Redesigning a nanobody against ATP synthase subunit epsilon

The target is F0F1 ATP synthase subunit epsilon from Entomoplasmataceae.

Target sequence: MGLKLRIVTPNGRFINDKVVDIVNIQSIDGDMGILEHSIPIVTALKIGVVTFREKDVTTYVHVHRGIMETDGELCTIITERLYLVDANKQRLETPHHLS

Starting nanobody, numbered sequentially like the target: DVQLVESGGGLVQAGGSLRVSCAASGRTFSIIRMGWFRQAPGKEREFVAAIYWSVGFTYYADSVKGRFTISRDSAKNTVYLQMNSLKPEDTAVYYCAANTKFSPDLPIRPEDYDYWGQGTQVTVSS

Backbone model:
Amino acid sequence: MGLKLRIVTPNGRFINDKVVDIVNIQSIDGDMGILEHSIPIVTALKIGVVTFREKDVTTYVHVHRGIMETDGELCTIITERLYLVDANKQRLETPHHLS
Amino acid sequence: DVQLVESGGGLVQAGGSLRVSCAASGRTFSIIRMGWFRQAPGKEREFVAAIYWSVGFTYYADSVKGRFTISRDSAKNTVYLQMNSLKPEDTAVYYCAANTKFSPDLPIRPEDYDYWGQGTQVTVSS
Repeated sequence: MGLKLRIVTPNGRFINDKVVDIVNIQSIDGDMGILEHSIPIVTALKIGVVTFREKDVTTYVHVHRGIMETDGELCTIITERLYLVDANKQRLETPHHLS
Repeated sequence: DVQLVESGGGLVQAGGSLRVSCAASGRTFSIIRMGWFRQAPGKEREFVAAIYWSVGFTYYADSVKGRFTISRDSAKNTVYLQMNSLKPEDTAVYYCAANTKFSPDLPIRPEDYDYWGQGTQVTVSS
């Protein structure tokens, strides 16, 4: 139940098919919220913050250039590099993968 | 169906430049991304570069970054690979590939591309 999120870098899958309620991206075509059962979309990411929410927990990920693809069941973000930030965009320690 | 035809291969001296082209025909509106792969004799097919058709996002293998540029001309349904500062190790058959399905991973895997050209030979002499 819910949208699956995959975030991939050259170093591997930072997030591997985590079930989330919504993924918010900053796209060259405008800001978007991706939900389960959305129409298929391919768009390029701006350098900026991607967020996702699981229940009451929101995670903020700063991403470099990248792309988002979704078929409405899996949202895949591919980026050259990333790091975690807090709600004030202050950088946090970033593990190799996030469970 | 999508058909891909490469052209522009040839013999060039080390340090030189060459541009290869890949013309796409058929259901080209279905293309999500196009890529270049290469294969030297006795080696596995190796990713070179990819471009996402609709948005122009590009991705390169580390071995070619800064030397190769992938681009597209959507009016001609053609993808180009500009290869500069060529080295003997760039010698290979260069294959154009297209993917018309969503891919769940980096654009580097040959198995994620569903259409392929016949290849064009690039030979770099020392």

All structures and binding outcomes here are computed predictions, not measurements.

Problem: What does S54K+P104A do to the starting binder? S54 in CDR2 has no steady target contact, while P104 in CDR3 hydrogen-bonds through its backbone to target R6.

Solution: Predicted binding is improved, making this the incumbent, the best design so far. K54 finds no steady partner, A104 keeps the backbone bond, and binder R33 loses its salt bridge to target E69. These contacts do not explain the gain, and neither mutation can be credited alone.

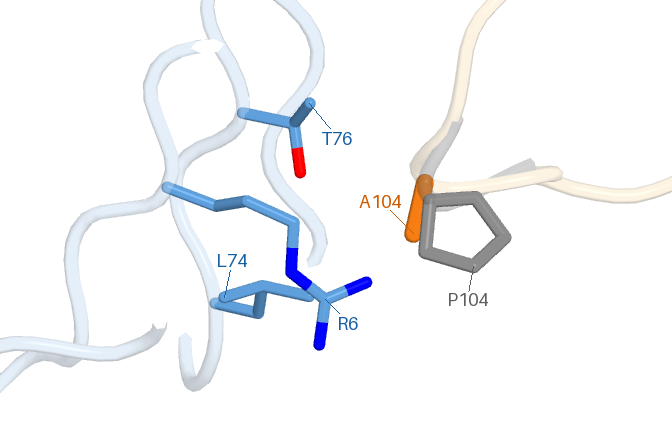
P104A beside target R6, L74 and T76, with the old side chain gray, the new one orange and target residues blue. The close-ups each come from a single predicted structure, whose polar contacts are dashed; some don't hold up in repeat predictions, and the text doesn't count them.

Problem: Binder Y59 in CDR2 rests against target P10. How does Y59G fare?

Solution: Predicted binding is sharply reduced, and the complex cannot be modelled with confidence. Glycine removes the ring that covered P10 and may also loosen the binder's backbone.

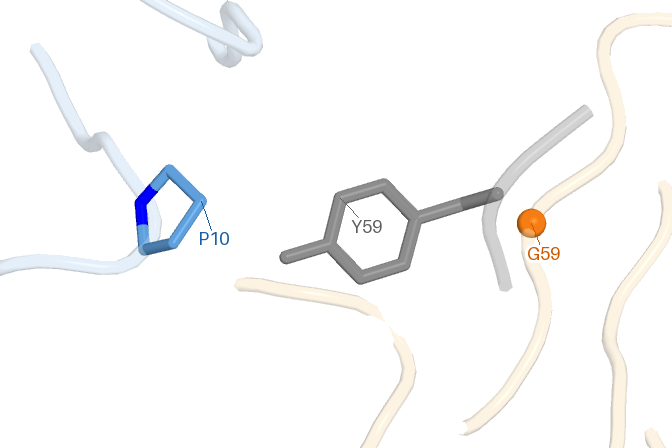
Y59G with target P10.

Problem: What about Y52W+S103A? Binder Y52 in CDR2 contacts target I67 and hydrogen-bonds to E69, which binder S103 in CDR3 only grazes.

Solution: A large improvement in predicted binding makes this the incumbent. W52 keeps both interactions and also reaches target I78. A103 brushes target R6 and E69, and binder A104 now lies against target T76. Tryptophan plausibly covers more nonpolar surface while still donating a hydrogen bond, though either mutation could contribute.

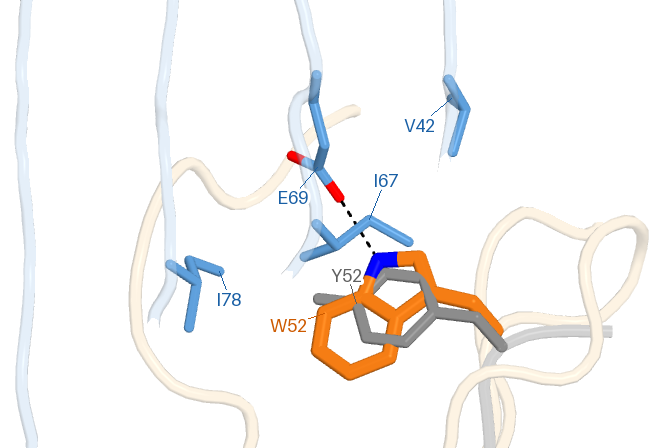
Y52W with target V42, I67, E69 and I78.

Problem: In CDR3, F102 lies across target P40, V42, E69, T70 and D71, and L106 meets target V8 and T9. What follows from F102W+L106E?

Solution: Predicted binding is greatly reduced, with no reliable docking arrangement. Tryptophan may be too bulky for its site, glutamate may be ill-suited beside V8, or both.

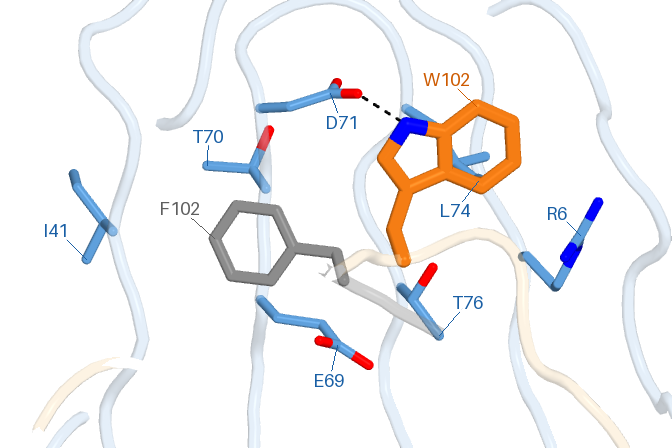
F102W with target R6, I41, E69, T70, D71, L74 and T76.

Problem: Binder A104 touches target T76 and bonds through its backbone to R6. What is the effect of A104T?

Solution: Predicted binding is reduced. T104 keeps the R6 bond but leans on target L74 instead of T76. Binder R33 regains its salt bridge to target E69, and binder A103 gains backbone hydrogen bonds to E69 and T76. The branched side chain may shift the loop unfavorably; added contacts need not mean a better fit.

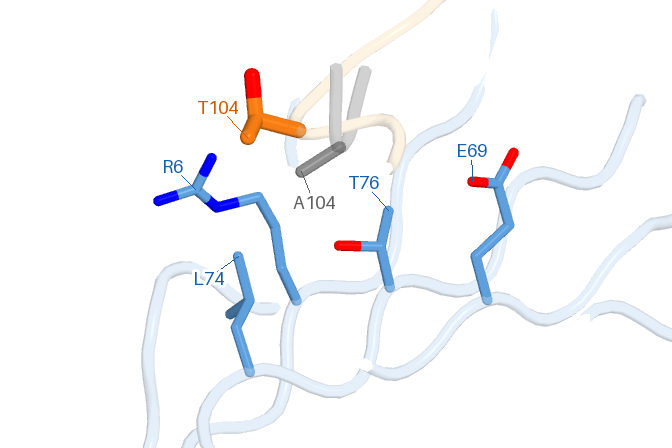
A104T with target R6, E69, L74 and T76.

Problem: Binder W52 contacts target I67 and I78 and hydrogen-bonds to E69, while D105 in CDR3 forms a salt bridge with target R13. How does W52F+D105P compare?

Solution: The design loses any dependable placement, and predicted binding is much reduced. Phenylalanine lacks a side-chain donor for E69, and proline has no charge to pair with R13. Either loss could be responsible.

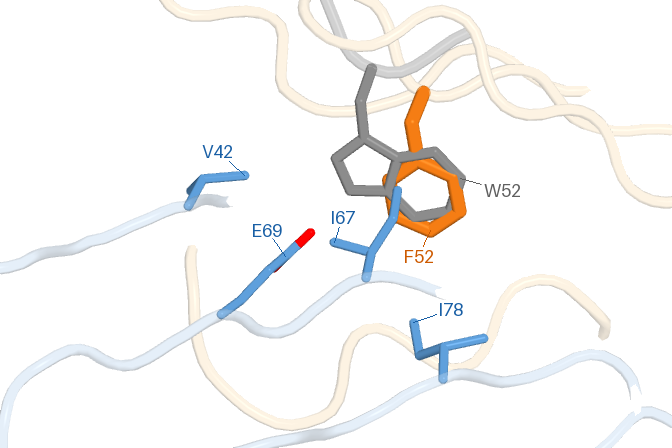
W52F with target V42, I67, E69 and I78.

Problem: What happens with L106R, where the binder's leucine sits against target V8 and T9?

Solution: Predicted binding is strongly reduced, leaving the binder's position uncertain. Both charges have now fared badly here, although glutamate came with another mutation. The patch around target V8 probably favors a nonpolar partner.

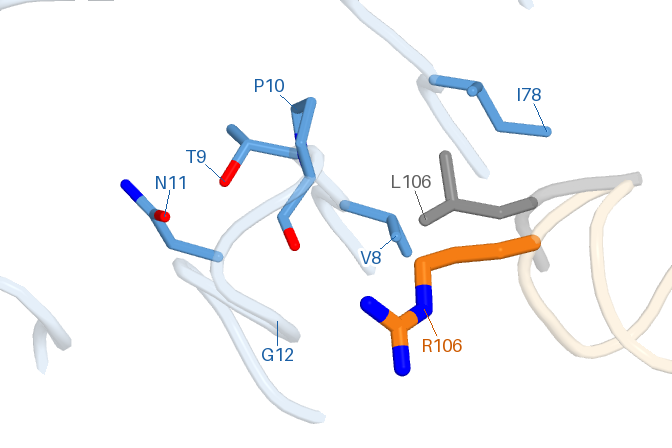
L106R with target V8, T9, P10, N11, G12 and I78.

Problem: Binder Y59 now only skims target P10 and E80, while F102 covers target P40, V42 and E69 through D71. Where does Y59I+F102N lead?

Solution: To greatly reduced predicted binding, without a trustworthy model of the complex. Both aromatic rings are gone. Small, polar asparagine seems a poor cover for P40 and V42, but its effect cannot be separated from isoleucine's.

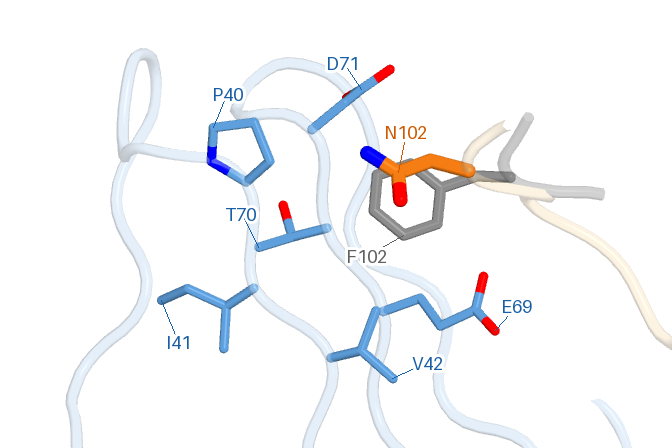
F102N with target P40, I41, V42, E69, T70 and D71.

Problem: Given the same light contact of binder Y59 with target P10 and E80, what does Y59W do?

Solution: Predicted binding is improved, and this design becomes the incumbent. W59 lies against target P10, I78, T79 and E80, while binder V55 gains contact with target V42 and I67. The larger ring system likely fills space that tyrosine left open, consistent with glycine's poor showing.

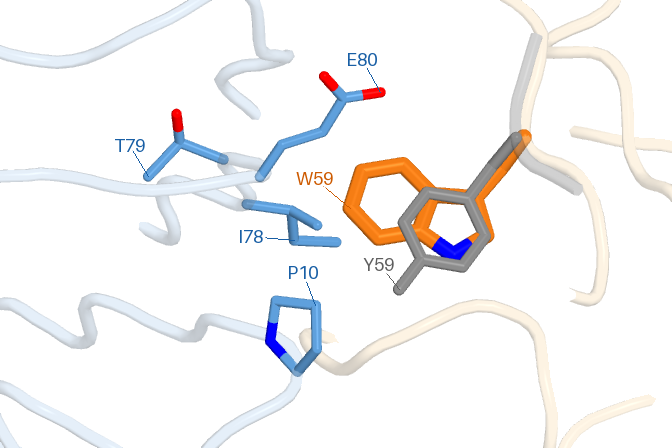
Y59W with target P10, I78, T79 and E80.

Problem: F57 in CDR2 stretches along target R65, G66 and I67. What comes of F57N?

Solution: Predicted binding is heavily reduced. The binder docks differently, with N57 hydrogen-bonding to the backbone of target G33. The phenyl ring probably helps hold the original orientation in a way a small polar group cannot.

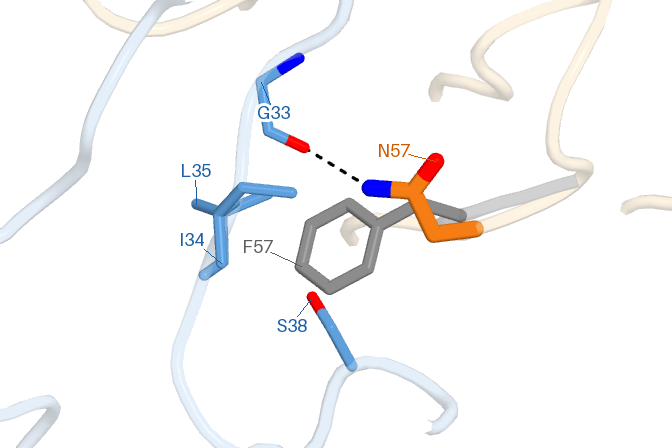
F57N with target G33, I34, L35 and S38, the incumbent superimposed on the variant.

Problem: Binder A104 still touches target T76, and its backbone now bonds to both R6 and E69. How does A104S behave?

Solution: Predicted binding is essentially unchanged, so the incumbent keeps alanine. Serine makes the same contacts. Its small, unbranched side chain apparently fits where threonine's is less comfortable.

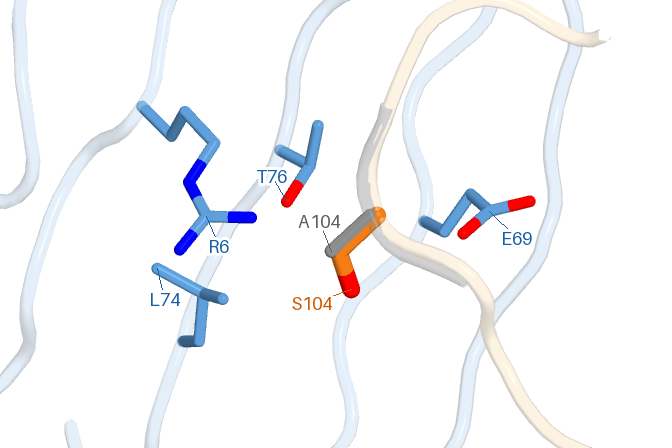
A104S with target R6, E69, L74 and T76.

Problem: What about W59K+D105G? Binder W59 covers target P10 and I78 through E80, and binder D105 pairs with target R13.

Solution: Predicted binding is reduced by a wide margin, and no convincing complex emerges. Lysine could in principle pair with target E80, but it gives up a broad ring surface, while glycine removes the salt bridge. Either could account for the drop.

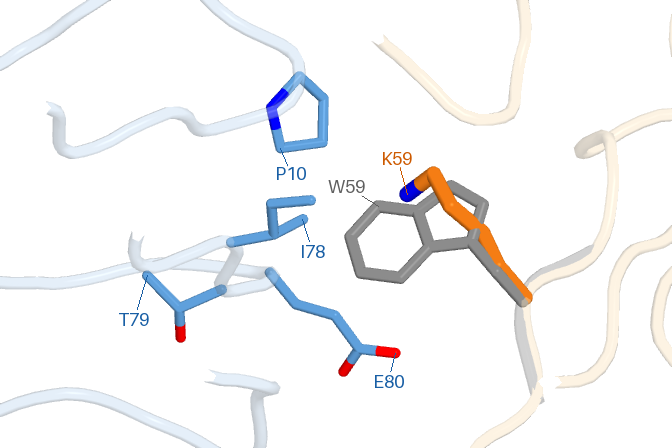
W59K with target P10, I78, T79 and E80, the variant superimposed on the incumbent.

Problem: How does F57Y, which adds a hydroxyl to the binder ring beside target R65, G66 and I67, fare?

Solution: Predicted binding is reduced. Y57 touches the same residues, but binder V55 loses contact with target I67. The hydroxyl may nudge the loop out of its closest fit.

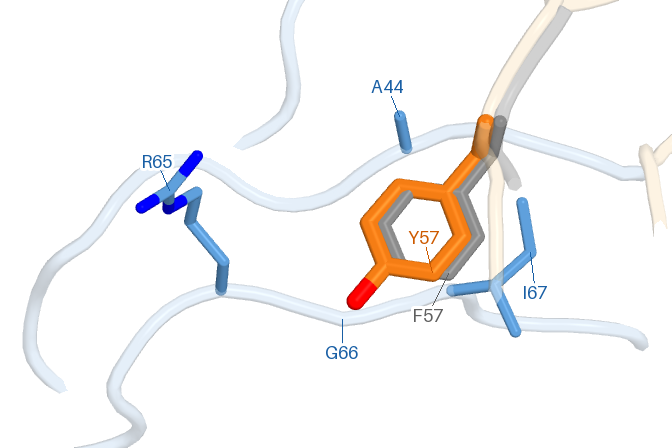
F57Y with target A44, R65, G66 and I67.

Problem: And F57P, at that same binder position along target R65 to I67?

Solution: Here too predicted binding is reduced. P57 touches target A44 and I67 but not R65 or G66, and binder V55 loses A44 and I67. Proline probably lacks the reach and alters the loop, though its nonpolar character may explain why it costs less than asparagine.

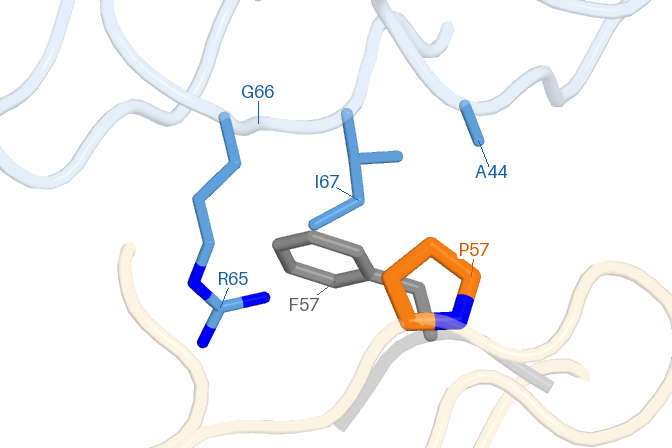
F57P with target A44, R65, G66 and I67.

Problem: Binder A103 makes only glancing contact with target R6 and E69. What does A103Y bring?

Solution: It brings reduced predicted binding. The tyrosine merely brushes E69, so its bulk adds no real contact, though the contacts alone do not explain the loss.

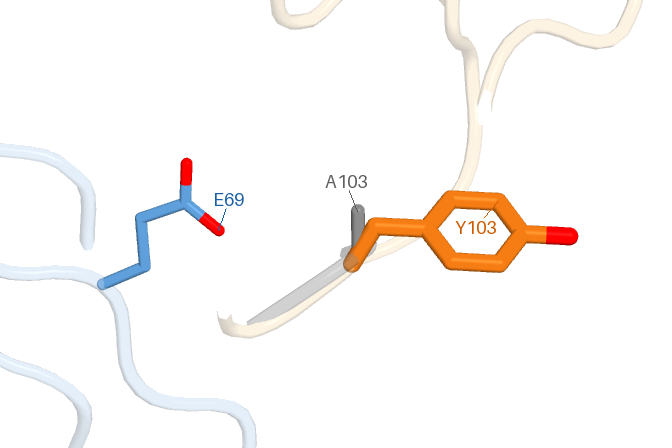
A103Y with target E69.

Problem: Binder W52 meets target I67, I78 and E69, while binder A104 touches target T76 and bonds through its backbone to R6 and E69. What results from W52L+A104D?

Solution: Predicted binding is severely reduced, and the binder has no credible placement. Leucine's side chain cannot hydrogen-bond to E69, and aspartate brings a negative charge near that same glutamate. Either or both may matter.

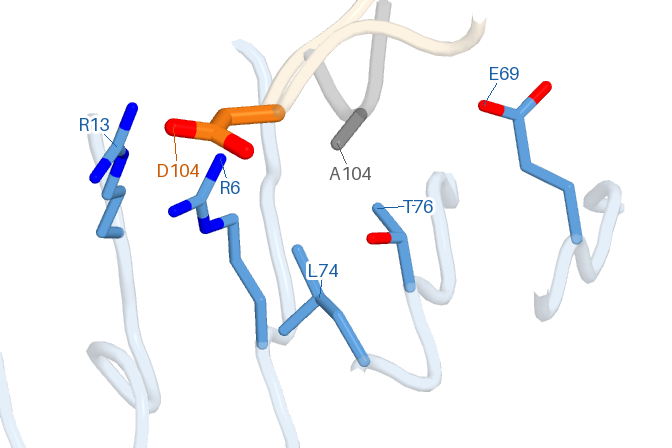
A104D with target R6, R13, E69, L74 and T76, the variant superimposed on the incumbent.

The best design overall carries Y52W+S54K+Y59W+S103A+P104A. Its interface is confidently modelled, and its predicted binding is greatly improved over the start.

Final sequence: DVQLVESGGGLVQAGGSLRVSCAASGRTFSIIRMGWFRQAPGKEREFVAAIWWKVGFTWYADSVKGRFTISRDSAKNTVYLQMNSLKPEDTAVYYCAANTKFAADLPIRPEDYDYWGQGTQVTVSS

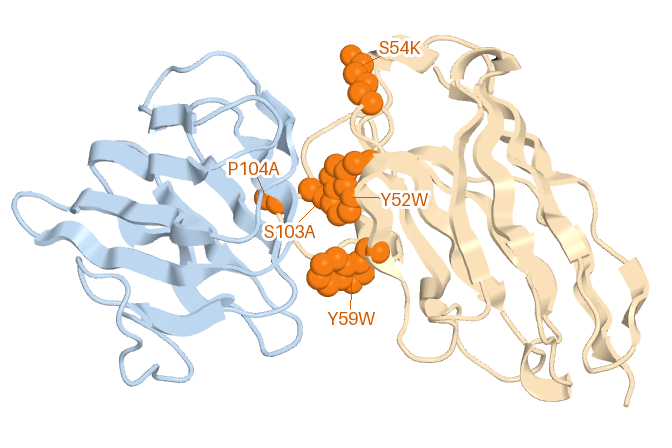
The final complex, target pale blue and binder pale orange, with side chains that differ from the start as orange spheres.

What does this target want? The predictions favor broad, nonpolar coverage from CDR2. That means tryptophan at binder 59 over target P10 and I78 to E80, phenylalanine at 57 along R65 to I67, and V55 against V42, A44 and I67. At binder 52 they favor a ring that can donate a hydrogen bond to target E69, with tryptophan in the best design.

In CDR3 they favor keeping F102 over target P40 and V42, L106 against V8, and D105 paired with R13, although 102 and 105 were only changed alongside other mutations. Binder 103 and 104 do best small: alanine at 103, and alanine or serine at 104, whose backbone bonds to target R6 and E69.

The predictions argue against charge at binder 106, extra bulk at 103, branching at 104, stripping the ring from 59, and even an added hydroxyl at 57.